# A nanobody against the sheet and loops of RelE

The surface this nanobody covers on RelE, an addiction module toxin from Alphaproteobacteria, is a stretch of beta strands and neighbouring loops, where oily side chains lie among arginines. All structures and binding effects here are computed, not measured.

Target: MPWRVRFEERAKKDMKRIGSVDRERIARFIRDRIVNRSDPREIGEALAGPFSGYWKYRIGDYRIIAAIEDEVVTVVVVRIGNRREVYR

Starting nanobody: QVQLVETGGGSVQAGDSLTLSCAASERISSFYIYGWYRQVPGKEREPVAALASIRGGTNYADSVEGRFTISRDNAKNTMYLRMSSLKPEDTAVYYCAADSGPDFDERFSYWGQGTQVTVSS

This is the structural model for those sequences.
Amino acid sequence: MPWRVRFEERAKKDMKRIGSVDRERIARFIRDRIVNRSDPREIGEALAGPFSGYWKYRIGDYRIIAAIEDEVVTVVVVRIGNRREVYR
Amino acid sequence: QVQLVETGGGSVQAGDSLTLSCAASERISSFYIYGWYRQVPGKEREPVAALASIRGGTNYADSVEGRFTISRDNAKNTMYLRMSSLKPEDTAVYYCAADSGPDFDERFSYWGQGTQVTVSS
Repeated sequence: MPWRVRFEERAKKDMKRIGSVDRERIARFIRDRIVNRSDPREIGEALAGPFSGYWKYRIGDYRIIAAIEDEVVTVVVVRIGNRREVYR
Repeated sequence: QVQLVETGGGSVQAGDSLTLSCAASERISSFYIYGWYRQVPGKEREPVAALASIRGGTNYADSVEGRFTISRDNAKNTMYLRMSSLKPEDTAVYYCAADSGPDFDERFSYWGQGTQVTVSS
């Protein structure tokens, strides 16, 4: 079943701060690896604590945080972060 | 770098309330996670509360749930720990912490220097 992707406003802002090469890498990863499968959870890590109910995906130094909405078959990207920006 | 400064500590009686503040040198709306920890001399620093930047998810230690509330005010660039129904067991140095980076584990990158809270019976 093809999953749709939606970006929340904060995730859109996160993407705008990322260079075009890395934005393309992230877009391809989402398309080819996350939503191009029957269950987008397969390559994700379930989060806990204050992030309970969210999933994390890794691509190089980037992390994609998403909620998975089964009723509308949609992966909702809520944040995209770069590990190297921790000390900004 | 990011600096965090706690204020609001002090000595109170059991049953009293106290609010701790944590001012940040950077915009707190940019952080992924916020936390409060406490330490009693001779023991390991322990988590008290955590607040996610995403949709306001929280987590509390069992010993403080229902009594303590973590919050933030982006306009004042400040995080808070509202403590009510304080007990002598809550006596500790309290530390605010922020941002573990995009790994979203509770290994916080930035820490305050701590503020003492003393609760007398």

Numbering runs sequentially along each chain, without an antibody scheme. Initially, all three binder CDR loops approach target Phe51, with CDR2 also covering target Pro50 and CDR3 reaching target Lys56 and Arg63. Each variant is built on the reference, the best design so far, and compared with it.

## The CDR loops and the target's arginines

Carrying p.Ile54Val + p.Ser100Thr + p.Pro102Phe, the binder is predicted to underperform the reference. Binder Ile54 originally rests against target Phe51, Tyr54 and Arg79, Ser100 grazes target Val86, and Pro102 lies along target Arg63 and Gly81 to Arg83. The variant has no reliable pose. Phenylalanine may crowd the proline's site, but its effect is not isolated.

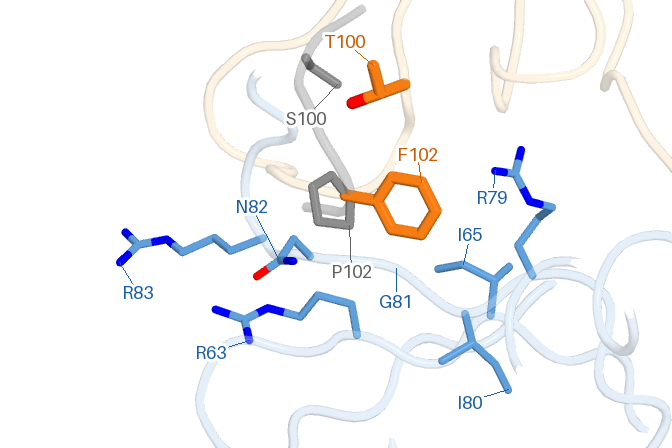
Replacements p.Pro102Phe and p.Ser100Thr with target Arg63 and Gly81 to Arg83, with old side chains gray, new ones orange and target residues blue. Each close-up shows one of several predicted models, with close polar atoms joined by dashes; only those that persist from model to model count as bonds in the text.

Introduced into the reference, p.Phe31Glu produces a predicted loss in binding. Binder Phe31 has no stable target contact and the variant's placement is uncertain, so contacts do not explain this. The ring might help shape CDR1.

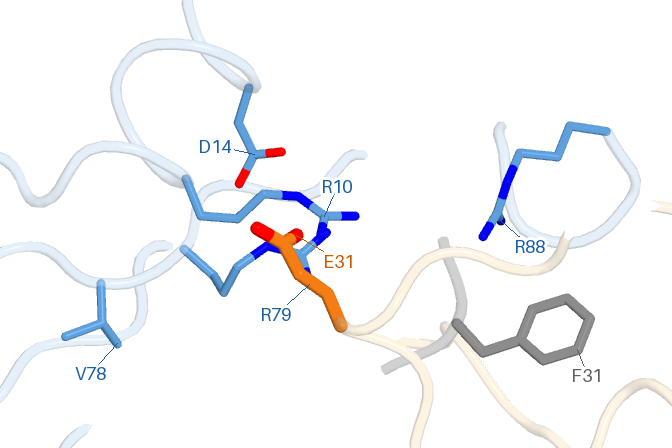
Replacement p.Phe31Glu, overlaid on the earlier pose, with target Arg10, Asp14 and Arg79.

If p.Arg55Leu + p.Phe104Leu is made, binding is predicted to be poorer. Binder Arg55 forms a salt bridge with target Glu8 and a hydrogen bond with target Tyr54, while Phe104 covers target Phe51 and Ile65. Leucine offers neither charge nor an aromatic face, and either loss could explain why no clear pose emerges.

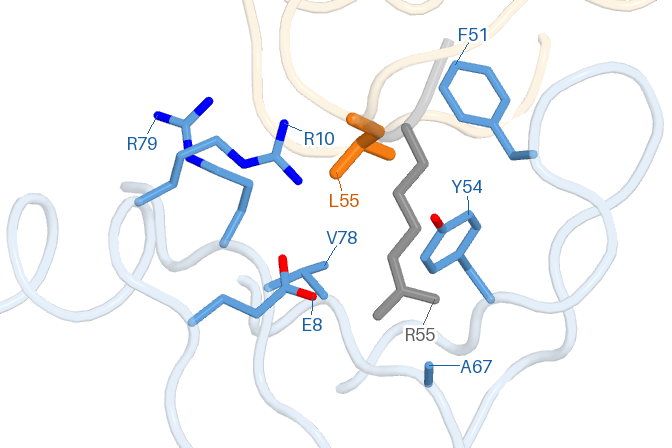
Replacement p.Arg55Leu with target Glu8, Tyr54 and Val78.

With p.Ser30Tyr + p.Asn59Gly + p.Phe104His, the binder falls far below the reference in predicted binding. Binder Ser30 only brushes target Arg10, but Asn59 sits against target Gly49 and Pro50. Glycine removes that side chain, and histidine makes position 104 more polar. Both may matter, though the new pose is too uncertain to tell.

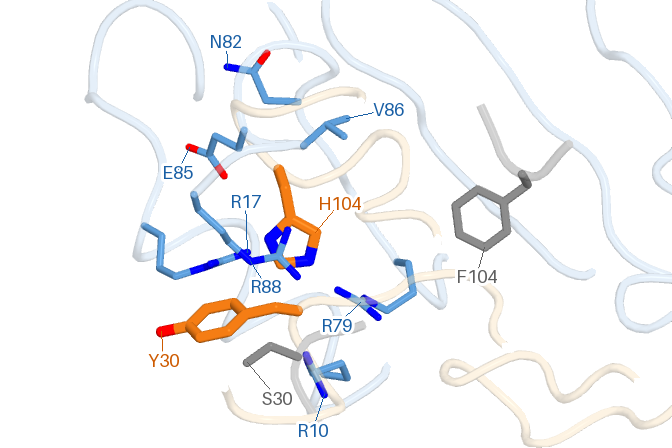
Replacements p.Ser30Tyr and p.Phe104His, overlaid on the earlier pose, with target Arg10, Arg17 and Arg79.

## Around target Pro50 and Phe51

Introducing p.Ala52Ser produces essentially no net change in predicted binding. Binder Ser52 nestles against target Pro50 and Phe51 just as alanine does, and its hydroxyl finds no target partner. The starting design remains the reference.

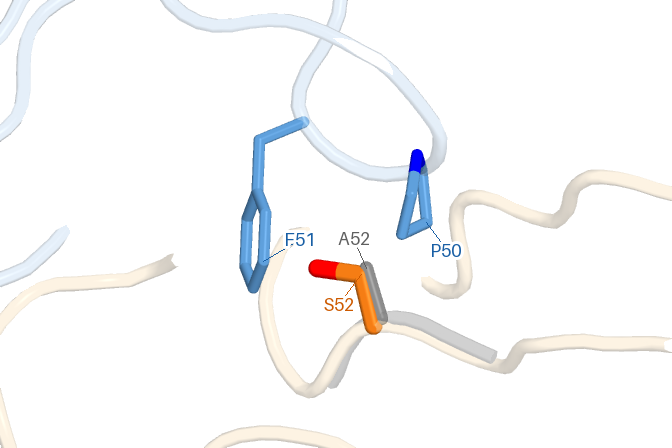
Replacement p.Ala52Ser with target Pro50 and Phe51.

If p.Pro102Leu + p.Phe104Tyr + p.Ser109Asp is made, binding is expected to be much poorer. Binder Pro102 and Phe104 both press against the target, whereas Ser109 has no lasting contact. No dependable pose remains. Losing proline's rigidity could loosen CDR3, but any of these replacements might be responsible.

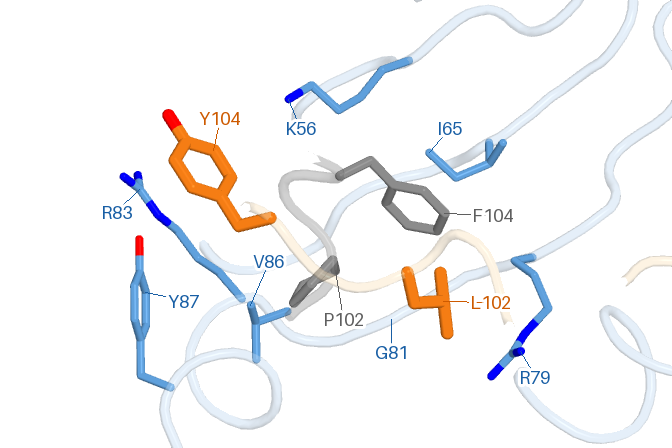
Replacements p.Pro102Leu and p.Phe104Tyr with target Ile65, Gly81 and Arg83.

The binder carrying p.Ile54Val + p.Ser100Thr + p.Gly101Thr is predicted to outperform the reference, and takes its place. The shorter binder Val54 keeps target Phe51 and Tyr54 while trading target Arg79 for Val78. Neither threonine touches the target steadily, though their branched side chains may stiffen CDR3.

Elsewhere, binder Arg55 gains a salt bridge to target Glu69 and loses its hydrogen bond to target Tyr54. Binder Asp103 switches its salt bridge from target Arg63 to Arg83, and Pro102 also leaves target Arg63. The interface seems to resettle, and no single replacement can take the credit.

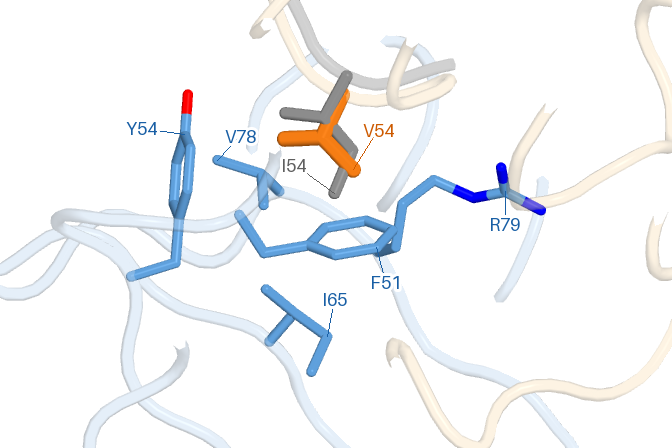
Replacement p.Ile54Val with target Phe51, Tyr54, Val78 and Arg79.

Introduced into this new reference, p.Ala52Ser produces a large predicted gain and is carried forward. Binder Ser52 keeps alanine's packing against target Pro50 and Phe51, and now adds a hydrogen bond to the backbone of target Pro50. The same replacement was neutral earlier, which suggests that the intervening changes bring the hydroxyl within reach of its partner.

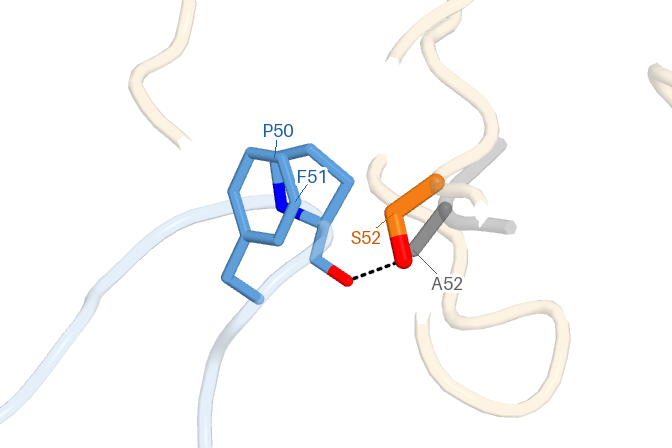
Replacement p.Ala52Ser with target Pro50 and Phe51.

## CDR3 and the face of the sheet

If p.Ser53Gly + p.Arg55Tyr + p.Phe104Tyr is made, predicted binding is far poorer. In the reference, binder Ser53 hydrogen-bonds to target Arg79, Arg55 pairs with target Glu8, and Phe104 lies against target Phe51, Arg63, Ile65, Arg79 and Gly81. The variant cannot be placed reliably, perhaps because it removes a hydroxyl and a charge while enlarging a well-surrounded ring.

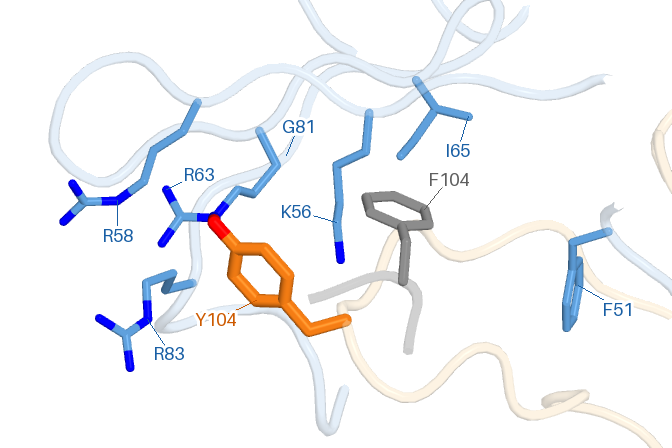
Replacement p.Phe104Tyr with target Phe51, Arg63, Ile65 and Gly81.

With p.Ser109Asp alone, the binder is predicted to underperform the reference by a wide margin. Neither side chain at binder position 109 makes steady target contact, so the contacts leave this unexplained. Adding an acid evidently need not help against an arginine-rich surface.

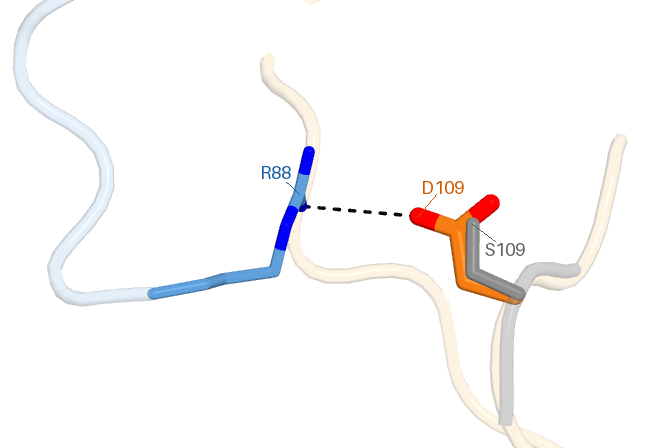
Replacement p.Ser109Asp with target Arg88.

Introducing p.Thr101Leu + p.Phe104Tyr produces a steep predicted loss. Binder Thr101 has no regular target partner, while Phe104 has many, and the variant lacks a trustworthy pose. An altered loop shape, the added hydroxyl, or both could be the cause.

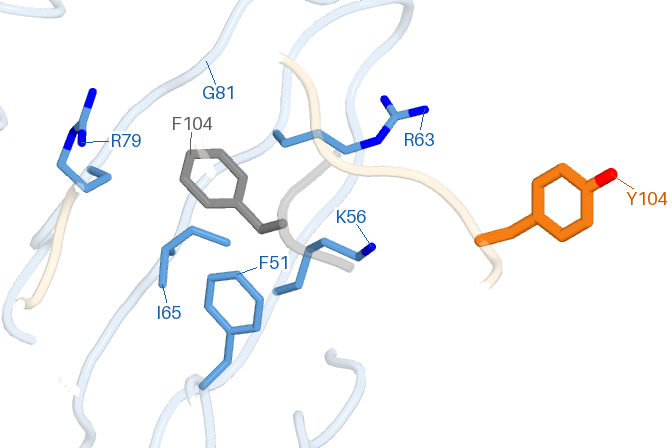
Replacement p.Phe104Tyr, overlaid on the earlier pose, with target Phe51, Ile65 and Arg79.

If p.Tyr32His + p.Pro102Arg is made, binding is likely to be much poorer. Binder Tyr32 leans on target Arg79, and Pro102 on target Gly81, Asn82 and Arg83. The new arrangement is unresolved, but histidine offers a smaller ring, and arginine would bring positive charge to an already basic patch.

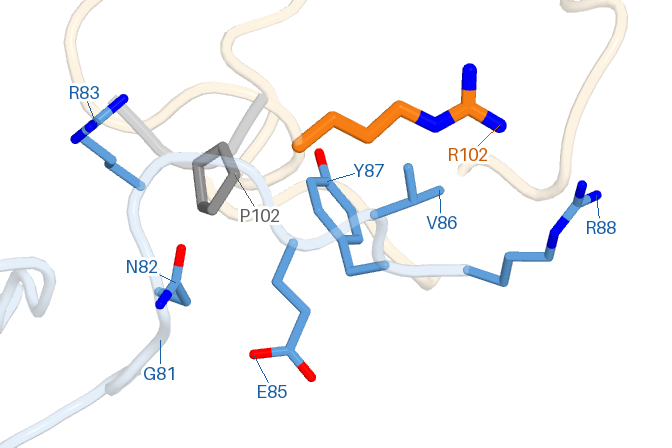
Replacement p.Pro102Arg with target Gly81, Asn82 and Arg83.

Carrying p.Tyr32Leu + p.Asp103Thr, the binder trails the reference badly in predicted binding. Leucine removes the binder ring beside target Arg79. Binder Asp103 bonds to target Lys56 through its backbone and to target Arg83 through its charge, which threonine lacks. Without a credible pose, these effects cannot be separated.

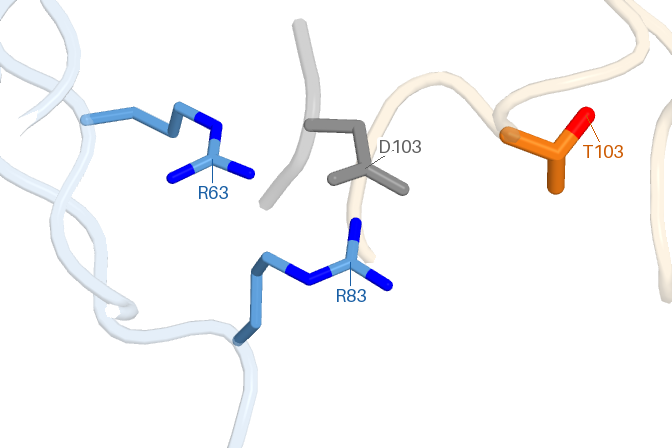
Replacement p.Asp103Thr, overlaid on the earlier pose, with target Arg63 and Arg83.

Introduced together, p.Ser29Lys + p.Arg55Tyr + p.Asp105Glu produce a large predicted loss. Binder Ser29 has a backbone hydrogen bond to target Arg10, and Asp105 just skims target Phe51. The variant's pose is uncertain. Lysine may be repelled by target Arg10, while tyrosine forfeits the salt bridge to target Glu8, even though it removes a like-charge encounter with target Arg6.

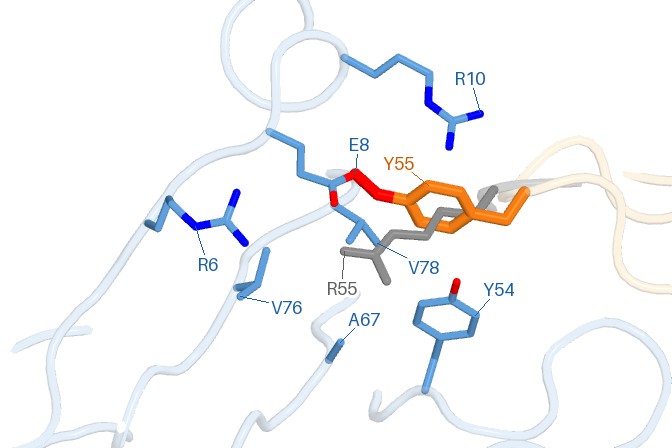
Replacement p.Arg55Tyr with target Arg6, Glu8, Tyr54 and Val78.

If p.Val54Gln + p.Arg55Trp + p.Phe104Met is made, binding is expected to be far poorer. Binder Val54 sits among target Phe51, Tyr54, Ile65 and Val78, an oily setting that probably suits glutamine poorly. The charge of binder Arg55 and the ring of Phe104 disappear too, and no convincing pose survives.

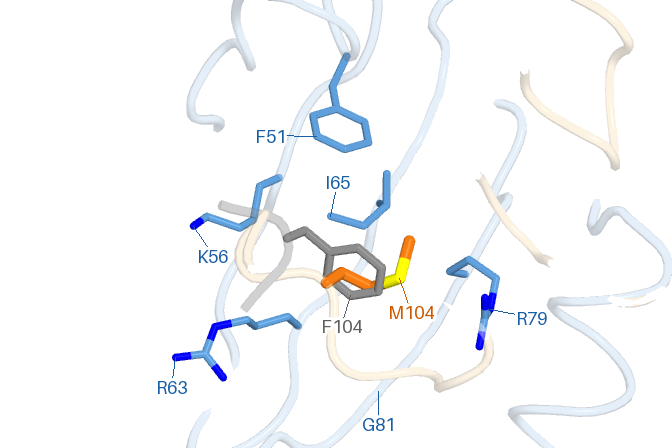
Replacement p.Phe104Met with target Phe51, Arg63, Ile65 and Arg79.

The binder with only p.Phe104Tyr is predicted to underperform the reference. Binder Tyr104 still meets target Phe51, Arg63, Ile65 and Arg79 but loses target Gly81, and binder Tyr32 parts from target Arg79. The hydroxyl gains no hydrogen bond to the target, so it probably just displaces a well-fitted ring.

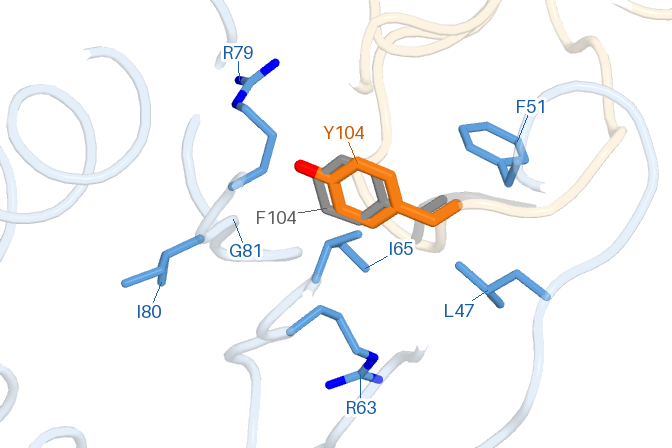
Replacement p.Phe104Tyr with target Phe51, Arg63, Ile65, Arg79 and Gly81.

## Where CDR1 meets CDR2

Introducing p.Ile33Leu + p.Gly56Asp produces a predicted gain, and this variant becomes the reference. Binder Ile33 touches target Phe51, whereas leucine, branching farther from the backbone, also reaches target Pro50. Binder position 56 stays without a steady contact. Meanwhile binder Val54 loses target Val78, and Asp103 loses its salt bridge to target Arg83. The wider packing is a plausible cause of the gain, but Asp56 may contribute.

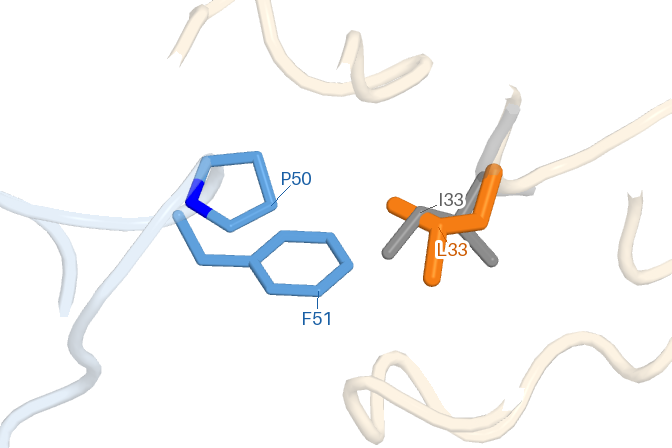
Replacement p.Ile33Leu with target Pro50 and Phe51.

If p.Tyr32Asn + p.Ser52Ala + p.Val54Ile is made, predicted binding is much poorer. Binder Asn32 only grazes target Phe51 and Arg79, Ala52 cannot bond to the backbone of target Pro50, and Ser53 loses its hydrogen bonds to target Arg79. Binder Ile54 adds contacts with target Val78 and Arg79, but extra packing apparently cannot make up for these losses.

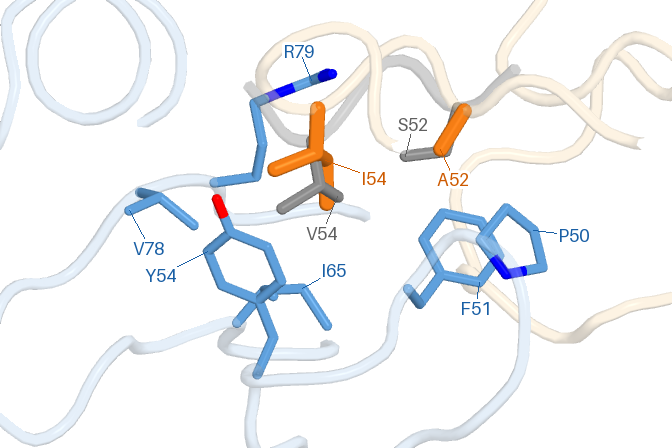
Replacements p.Val54Ile and p.Ser52Ala with target Pro50, Phe51, Val78 and Arg79.

## The whole interface

The best design carries p.Ile33Leu + p.Ala52Ser + p.Ile54Val + p.Gly56Asp + p.Ser100Thr + p.Gly101Thr. It is predicted to bind far better than the start, with a confidently modelled interface.

Final nanobody: QVQLVETGGGSVQAGDSLTLSCAASERISSFYLYGWYRQVPGKEREPVAALSSVRDGTNYADSVEGRFTISRDNAKNTMYLRMSSLKPEDTAVYYCAADTTPDFDERFSYWGQGTQVTVSS

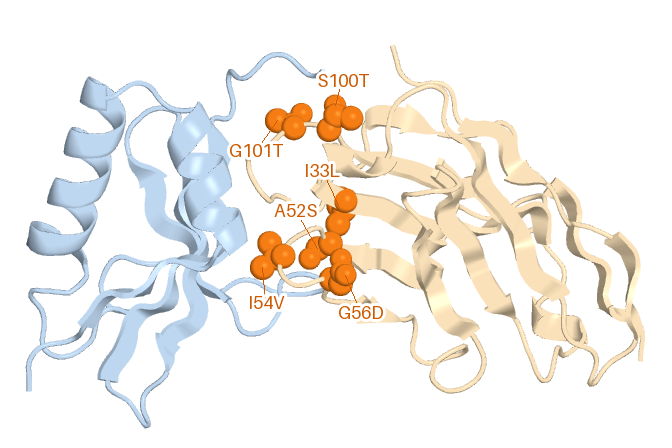
The final complex, with the target pale blue, the binder pale orange and side chains that differ from the start as orange spheres.

The predictions favor a close fit around target Pro50 and Phe51, with leucine at binder position 33, valine at 54 and phenylalanine at 104. They favor serine at binder position 52, provided it can reach the target backbone. Around this core, the preferred design keeps binder Tyr32 and Ser53 on target Arg79, Arg55 paired with target Glu8, and Pro102 against target Gly81 and Asn82, although these residues were only replaced in combinations. At the rim, binder Asp105 pairs with target Lys56, and Phe31 and Thr100 lie against target Tyr87.

The clearest things to avoid, each predicted to weaken binding on its own, are tyrosine at binder position 104, glutamate at 31 and aspartate at 109. Combinations that put bulk at binder position 102 or remove the charge at 55 also fare poorly. For all its arginines, this surface appears to favor compact packing and well-placed hydrogen bonds over simply adding negative charge.